# A nanobody against a methyltransferase small domain-containing protein

A leucine, preceded by two prolines in a surface loop, marks this site on a methyltransferase small domain-containing protein. Arginines and lysines lie nearby.

Target sequence: MNNETLDSLLGGKIKVIQSKYGYRFAIDAVILANFVHLRKKERVLELGTGCGIILIFLALKHPQVKKFFGLEIQKPLVYQAKRNVELNRLNEKIQILCANMKDVKKFFPPLSFDVVISNPPYYRLSAGRINPMAEKAIARHEIMGSLLDVAKICIHALREKGRLYLIYPSLRCVHLFSSLRRYRIEPKRIRWVYPREQERASFVLIEAIKGGSEEAKVEPPLFIYQGDGNYTKEVLCYYK

Starting nanobody: EVQLVESGGGLVQAGGSLRLSCVASGIDISDSTMAWYRQPPGNERDWVATIYKSSTVYADSVKGRFTVSRDNAKNTLYLQMNSLEPEDTATYYCWDVQNEIWGQGTLVTVSS

Here is the predicted structure of the unmutated complex.
């Protein structure tokens, strides 16, 4: 198809096919992937896996992790994600399912995952900021229903003390924290993401634990860009 | 060889009880999420119960009547089934979620 590109990450260790326009992974996916901590023998579920980049990245960085599953509702993206998994020789570790994430109970029994990962739609970064369309959708509460769905899925899918990793618009952080705690998914590790110094945060990264105890650790801020418009050293390392 | 072997099925009258066992060999199930499923005649497999360590979850249709438990020293999963109804008639399977291994199944028949 002439409407796809072949892209490389990690010095060519990862090859990814993506649409030329529409649903391309952005820096938010790379940031989230680098925030995730995995242990050996874990089972990992991604909600809305898109082209599969987060799971491919994690599988290559964590060779001791047992199994990854990605749910994606859009058939063209499912096909693309499966091609990307095969291109990177990860078929035995990563399974992509064409499914609405709300139907998780049809595929998996309760308590079957150690980790859930979500990068919900509508808050893709543009030059280190939430794009204007995503801000408008957030203002109209269009993304808030997606968070509640993620929380409900986690209640079913995560084992006790299992972890949710999420990237979310910073302007809705109070709703985020209250919603997760209402569902007994306790925020434990928090990192704020900024376009640059002297700007407000665009996103928050959350590690939350099902049945976790109180008290969270707030990590040092992540700045995407230096004043000159180039990536910061930390963000450059995510790509290397 | 890695396998799960169910036992304890049989014929029982409505209102009766049975205890199913699932013995694992070749793998250690102590840190796995373990599940019971059942397949009624002519139907798909249905989830029944799940256990992870001390956490248990049950399908609504069996809540209060069935109890899942485990004995890690014997590497064994159990399903205690009480107040059995004819609708409970099925082949019962255990499943190791972490290792993705099914047992062979044991038939439970509940007569009126």
């Amino acid at each position: 198809m002439n409407n796809e590109t072949l892209d490389s990450l990690l010095g060519g260790k990862i090859k990814v096919i993506q649409s030329k326009y529409g649903y391309r992974f952005a820096i938010d996916a790379v940031i989230l992937a680098n925030f995730v901590h995995l242990r050996k023998k874990e089972r990992v579920l991604e909600l809305g896996t898109g082209c599969g980049i987060i799971l491919i990245f994690l599988a290559l960085k964590h060779p001791q992790v047992k199994k990854f599953f990605g749910l994606e509702i859009q058939k063209p993206l499912v096909y693309q994600a499966k091609r990307n998994v095969e291109l990177n020789r990860l078929n035995e570790k990563i399974q992509i399912l064409c499914a609405n994430m709300k139907d998780v109970k049809k595929f998996f029994p309760p308590l079957s995952f150690d980790v859930v990962i979500s990068n919900p739609p509508y808050y893709r970064l543009s030059a280190g900021r939430i794009n204007p369309m995503a801000e408008k959708a957030i203002a109209r509460h269009e993304i808030m229903g997606s968070l509640l769905d993620v929380a409900k899925i986690c209640i079913h899918a995560l084992r006790e003390k299992g972890r949710l990793y999420l990237i979310y618009p910073s302007l809705r952080c109070v709703h985020l924290f209250s919603s997760l705690r209402r569902y007994r998914i306790e925020p434990k590790r928090i990192r704020w993401v900024y376009p640059r110094e002297q700007e407000r945060a665009s996103f928050v990264l959350i590690e939350a634990i099902k049945g976790g105890s109180e008290e969270a650790k707030v990590e040092p801020p992540l700045f995407i860009y230096q004043g000159d418009g180039n990536y910061t050293k930390e963000v450059l390392c995510y790509y290397k | 060889e890695v396998q799960l072997v169910e036992s304890g099925g049989g014929l029982v009258q409505a209102g009766g009880s049975l205890r199913l066992s699932c013995v694992a060999s070749g793998i250690d199930i102590s840190d796995s999420t373990m599940a019971w499923y059942r397949q009624p005649p002519g139907n798909e497999r249905d989830w029944v119960a799940t256990i992870y360590k001390s956490s248990t979850v049950y399908a609504d249709s069996v809540k209060g009547r069935f109890t899942v438990s485990r004995d890690n020293a014997k590497n064994t999963l159990y399903l205690q089934m009480n107040s059995l109804e004819p609708e409970d008639t099925a082949t019962y399977y255990c499943w190791d979620v972490q290792n993705e291994i099914w047992g062979q199944g044991t038939l439970v028949t509940v007569s009126s």

All structures and shifts in binding described here come from computation, not experiment. Residues are numbered sequentially along each chain, not by an antibody scheme. Each variant is compared with its parent, the best design so far, and all mutations are in the nanobody.

## p.Thr33Val

Thr33, in CDR1, rests against target Leu111 and hydrogen-bonds to its backbone. With valine here, the variant is predicted to bind much more weakly. Valine still touches Leu111, but the hydrogen bond is gone. Since the two side chains are similar in shape, the hydroxyl is probably what matters.

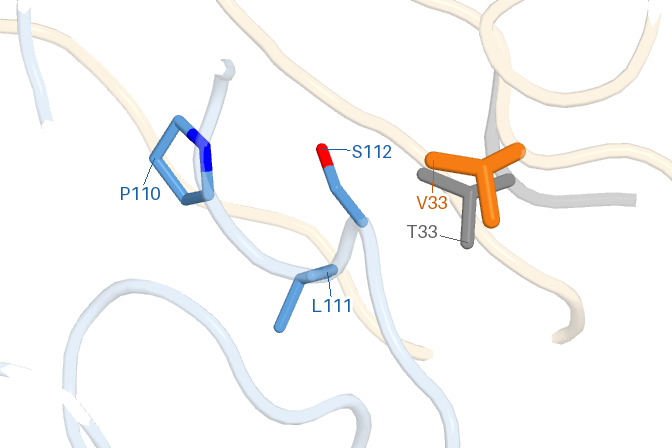
The p.Thr33Val site, with the old side chain gray, the new one orange, and target Pro110, Leu111 and Ser112 blue. Dashes in these pictures mark polar contacts in a single prediction; the text counts only contacts that most of the models share.

## p.Tyr52His/p.Lys53Arg

In CDR2, Tyr52 lies against target Leu111 and Arg159, hydrogen-bonding to the latter, while Lys53 has no lasting contact. This variant is predicted to bind more tightly and becomes the parent. His52 touches both residues without the hydrogen bond, and Arg53 finds no steady partner. The contacts do not explain the gain, and neither mutation can be credited alone.

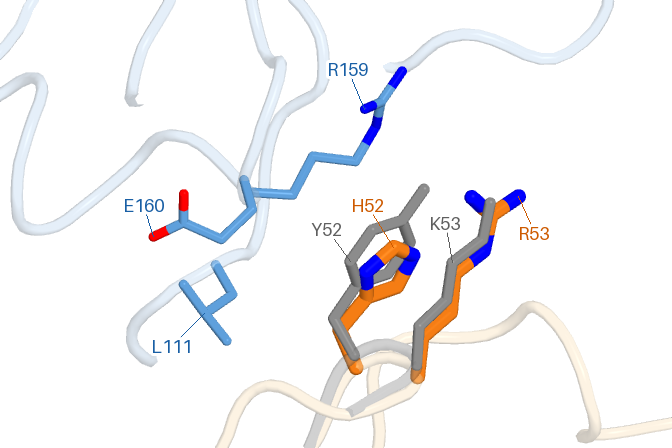
The p.Tyr52His/p.Lys53Arg sites with target Leu111, Arg159 and Glu160.

## p.His52Thr/p.Val97Met

His52 meets target Leu111 and Arg159. Val97, in CDR3, sits against target Arg43 and Ser112, its backbone hydrogen-bonded to Arg43. Predicted binding is far weaker with threonine and methionine in their places, and no reliable binding arrangement emerges. Threonine may be too short or methionine too long.

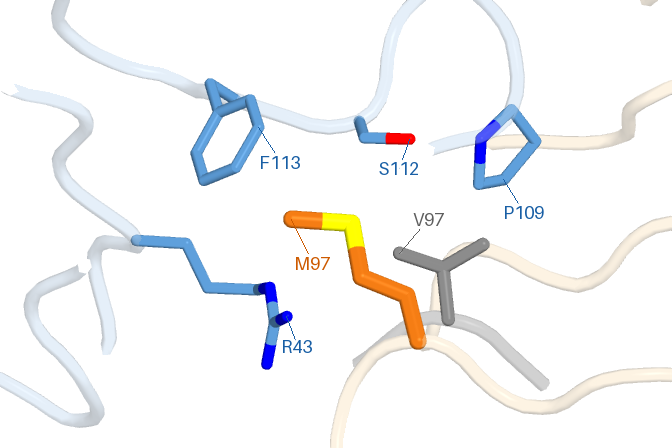
The p.Val97Met site with target Arg43, Pro109, Ser112 and Phe113.

## p.Val97Gln

Here Val97, the neighbor of target Arg43 and Ser112, changes alone. The variant is predicted to bind much more weakly and cannot be placed with confidence. A long, polar side chain probably fits poorly where a compact, nonpolar one sits in the parent.

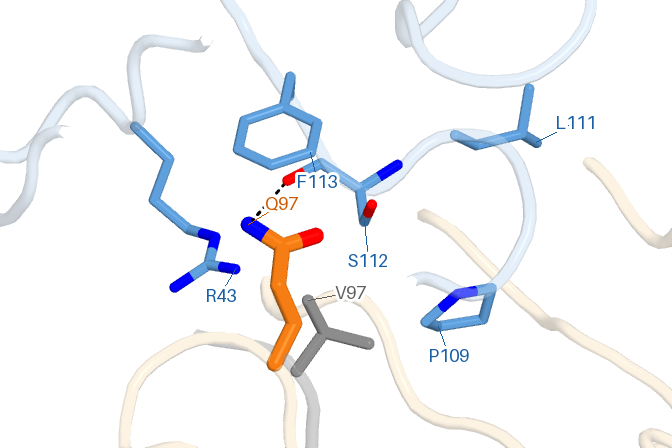
The p.Val97Gln site with target Arg43, Pro109, Leu111, Ser112 and Phe113.

## p.Thr50Phe/p.Trp95Leu

Thr50 of CDR2 contacts target Pro110 and Leu111, whereas Trp95 of CDR3 only grazes Pro109. Replacing both gives a design predicted to bind far more weakly, with an uncertain position. Phenylalanine may crowd the target loop, or losing the tryptophan may unsettle CDR3.

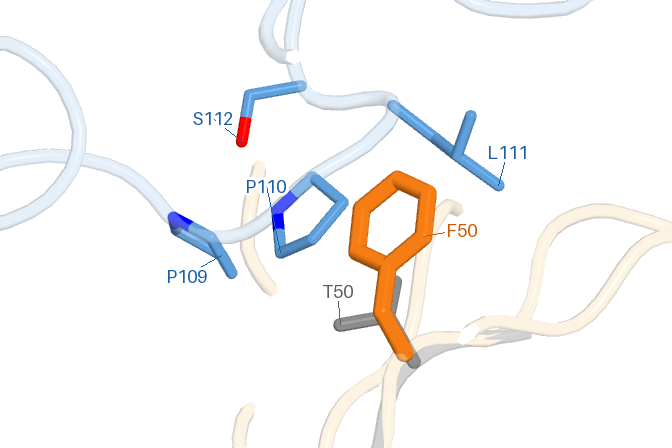
The p.Thr50Phe site, overlaid on the parent's pose, with target Pro109 through Ser112.

## p.Thr33Trp/p.Ala35Gln

Thr33 hydrogen-bonds to the backbone of target Leu111, and Ala35, also in CDR1, touches target Pro109. The double mutant is predicted to bind much more weakly, and its complex is poorly defined. Tryptophan removes the hydroxyl, as valine does, and both new side chains may be too bulky so close to the loop.

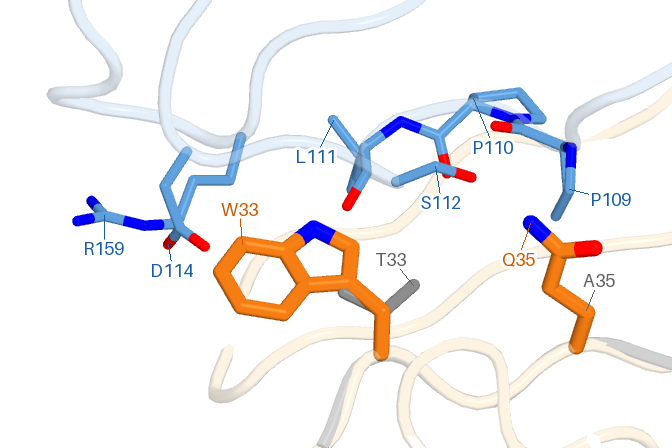
The p.Thr33Trp/p.Ala35Gln sites, overlaid on the parent's pose, with target Pro109 through Ser112, Asp114 and Arg159.

## p.Val57Ile/p.Glu100Gly

Val57 of CDR2 leans on target Pro110 and Leu111, while Glu100 of CDR3 forms salt bridges with target Arg43 and Lys67. Together the mutations weaken predicted binding sharply, leaving no dependable pose. Lost charge pairing is a plausible cause, though isoleucine's bulk or glycine's flexibility could contribute.

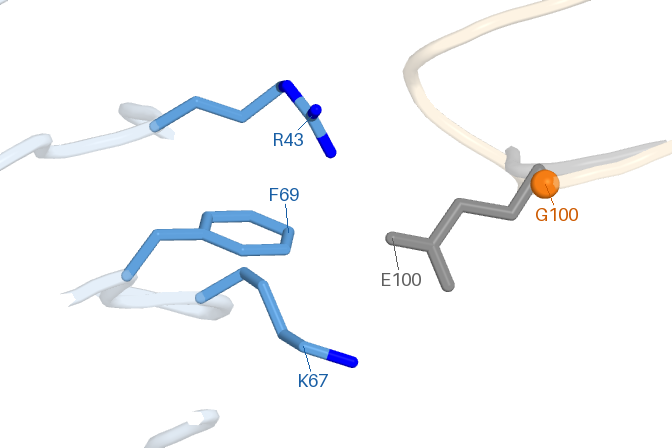
The p.Glu100Gly site, overlaid on the parent's pose, with target Arg43, Lys67 and Phe69.

## p.Val57Ile/p.Val97Ile

Each valine gains one carbon: Val57 beside target Pro110 and Leu111, and Val97 beside target Arg43 and Ser112. The result is predicted to bind far more weakly, with no convincing placement. At least one position apparently has little room to spare, but the pair does not reveal which.

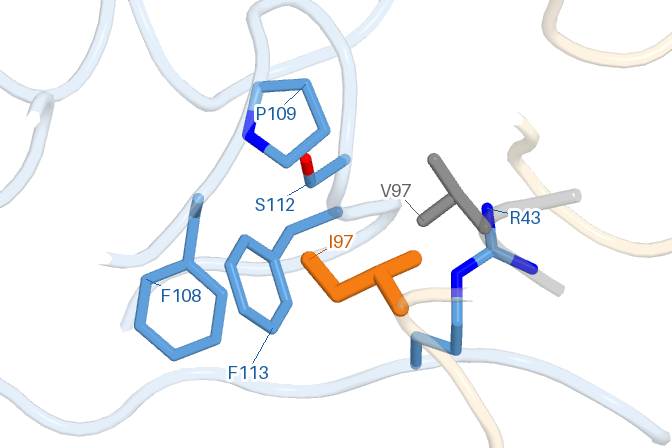
The p.Val97Ile site with target Arg43, Phe108, Pro109, Ser112 and Phe113.

## p.Gln98Trp/p.Glu100Ile

In CDR3, Gln98 lies against target Arg43, and Glu100 pairs with Arg43 and Lys67. With hydrophobic residues at both positions, the nanobody is predicted to bind much more weakly.

It also shifts on the target. Trp98 meets target Lys67, Phe68, Phe69, Lys93 and Gln95, with a backbone hydrogen bond to Gln95, and Ile100 touches target Phe69 and Leu97. Meanwhile Thr33 leaves target Leu111 and Thr50 leaves Pro110. The new packing seems a poor exchange for the salt bridges and the original hold on the loop.

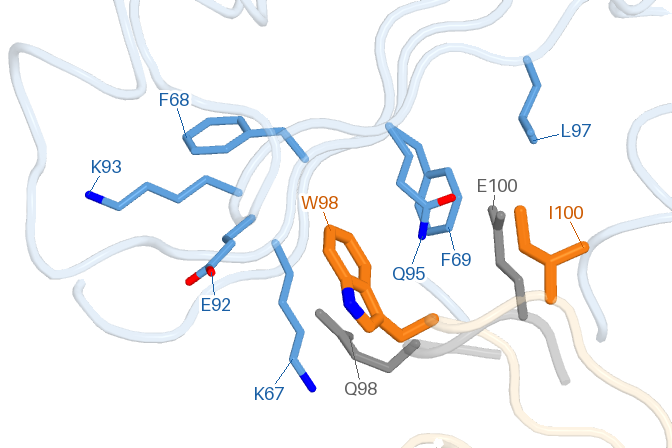
The p.Gln98Trp/p.Glu100Ile sites, with the parent overlaid on the variant's pose, near target Lys67, Phe69, Gln95 and Leu97.

## p.Ser55Gly/p.Val97Thr

Ser55 of CDR2 brushes target Leu111 and Glu160, and Val97 adjoins target Arg43 and Ser112. Far weaker binding is predicted for this variant, whose orientation is unresolved. Threonine keeps valine's shape, so its polarity may be unwelcome, although glycine could also loosen CDR2.

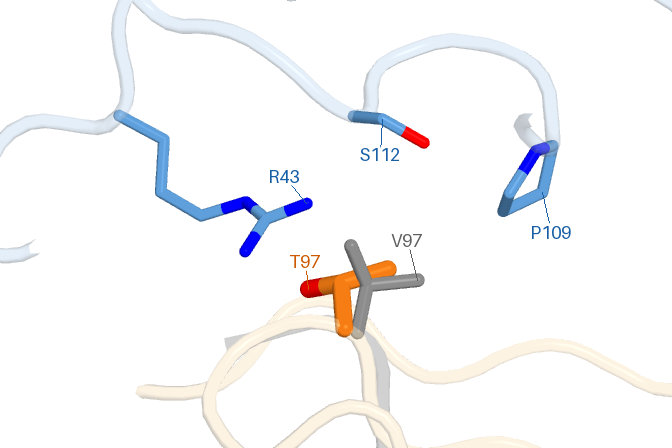
The p.Val97Thr site with target Arg43, Pro109 and Ser112.

## p.Glu100Ala

This mutation removes the carboxylate that pairs with target Arg43 and Lys67. The variant is predicted to bind much more weakly and adopts no well-defined pose. With nothing else changed, the lost salt bridges are the likely cause.

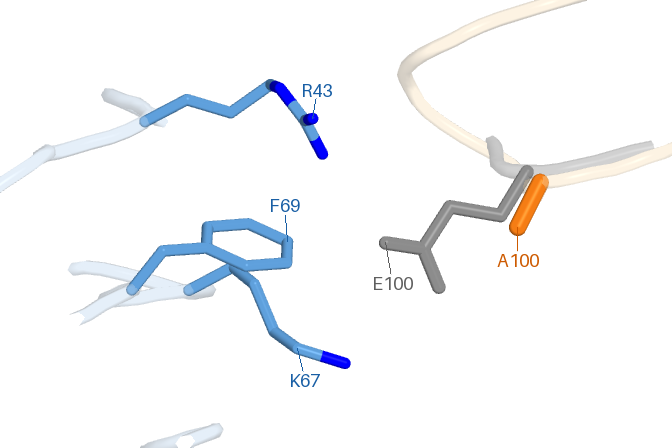
The p.Glu100Ala site, overlaid on the parent's pose, with target Arg43, Lys67 and Phe69.

## p.Glu100Val

Valine offers more nonpolar surface than alanine in place of the same bridges to target Arg43 and Lys67. It too leaves the nanobody predicted to bind far more weakly. In a shifted pose, Val100 touches target Phe69 and Gln95, and Thr33 gives up target Leu111 to hydrogen-bond with Arg43. Glutamate's charge may therefore help position the whole binder.

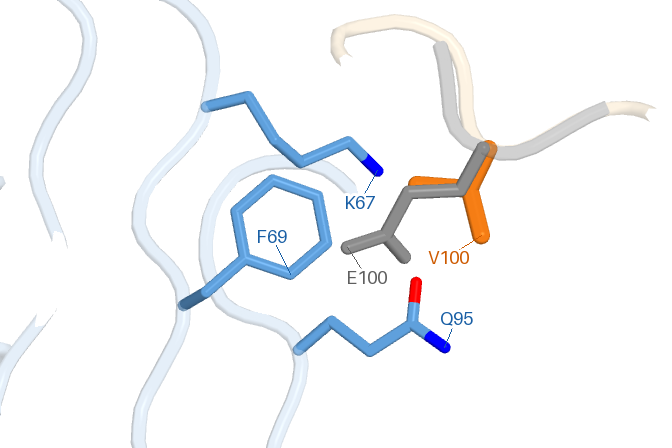
The p.Glu100Val site, with the parent overlaid on the variant's pose, near target Lys67, Phe69 and Gln95.

## p.Gln98Asp

Gln98 is a neutral side chain resting on target Arg43. The aspartate variant is predicted to bind more tightly and is carried forward as the parent.

Asp98 keeps that contact, adds a salt bridge with target Arg159 and makes a backbone hydrogen bond to target Lys66. Thr33 also gains a hydrogen bond to Arg159, while Val97 ceases to pack against Arg43. A short acidic side chain probably suits this spot because it complements the surrounding positive charge.

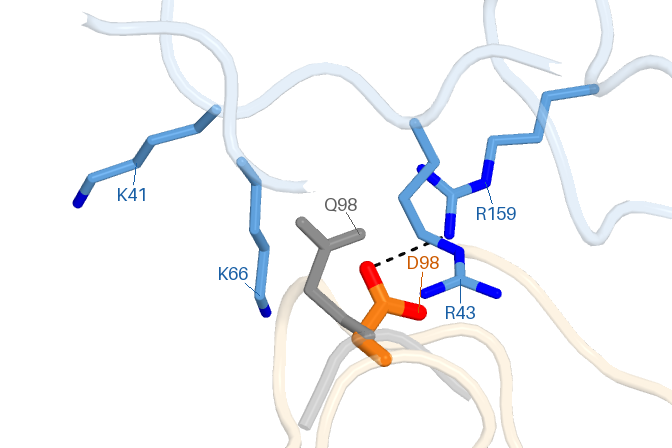
The p.Gln98Asp site with target Lys41, Arg43, Lys66 and Arg159.

## p.Asn99Asp

Asn99 of CDR3 makes only glancing contact with target Lys66. With aspartate, predicted binding is essentially unchanged, and the parent is retained. Asp99 does form a salt bridge with Lys66, but the cost of drawing both charges away from water may cancel the benefit.

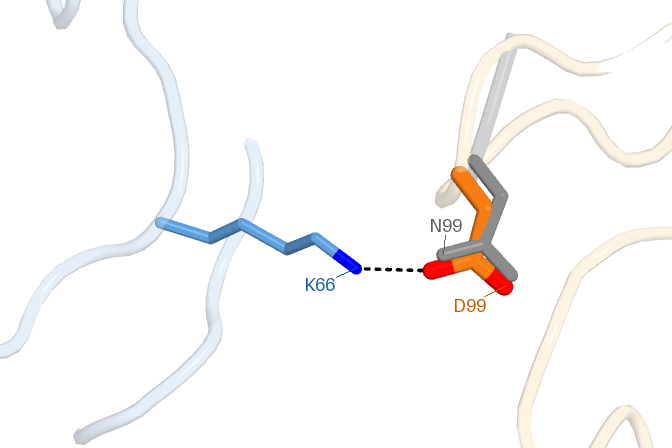
The p.Asn99Asp site with target Lys66.

## p.Ser55Gly/p.Val97Asn

In the current parent, Ser55 skims target Leu111 and Glu160, and Val97 nestles against target Pro109 and Ser112. This variant is predicted to bind much more weakly. Gly55 only grazes Leu111, and Asn97 keeps Pro109 but loses Ser112. Thr33 also loses its contacts with target Leu111 and Arg159. A polar residue at 97 may disturb how the target loop is seated, though the glycine's share is unknown.

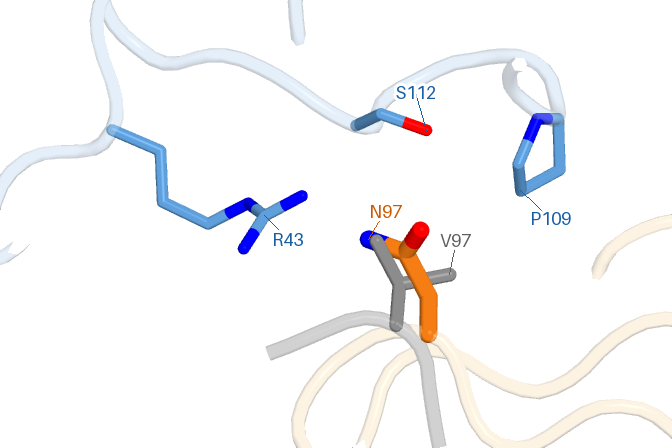
The p.Val97Asn site with target Arg43, Pro109 and Ser112.

## The resulting design

The best design overall is p.Tyr52His/p.Lys53Arg/p.Gln98Asp. It is predicted to bind far more tightly than the starting nanobody, through a confidently modelled interface.

Final sequence: EVQLVESGGGLVQAGGSLRLSCVASGIDISDSTMAWYRQPPGNERDWVATIHRSSTVYADSVKGRFTVSRDNAKNTLYLQMNSLEPEDTATYYCWDVDNEIWGQGTLVTVSS

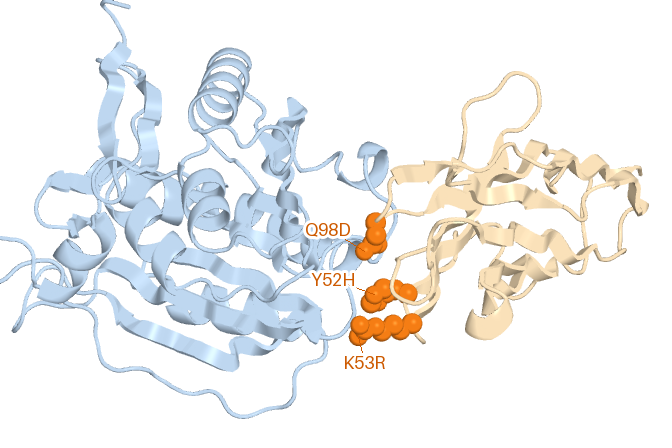
The whole final complex, with the target pale blue, the nanobody pale orange and the side chains that differ from the start as orange spheres.

## What this target wants

The predictions favor a close fit around target Pro109, Pro110 and Leu111. The nanobody supplies it with small side chains at Ala35, Thr50 and Val57, alongside framework Tyr37 and Trp47. Position 33 appears to need a small hydroxyl-bearing residue for the Leu111 backbone, and position 97 a compact nonpolar one, since every variant lacking Val97 fares much worse. His52 and Arg53 are favored as a pair.

Beside the loop, the predictions favor well-placed acids: Asp98 for target Arg159 and Glu100 for target Lys67. A further acid at 99 brings no clear gain. They argue against adding bulk around the loop, making position 97 larger or polar, removing the hydroxyl at 33, and trading the charge at 100 for hydrophobic contact.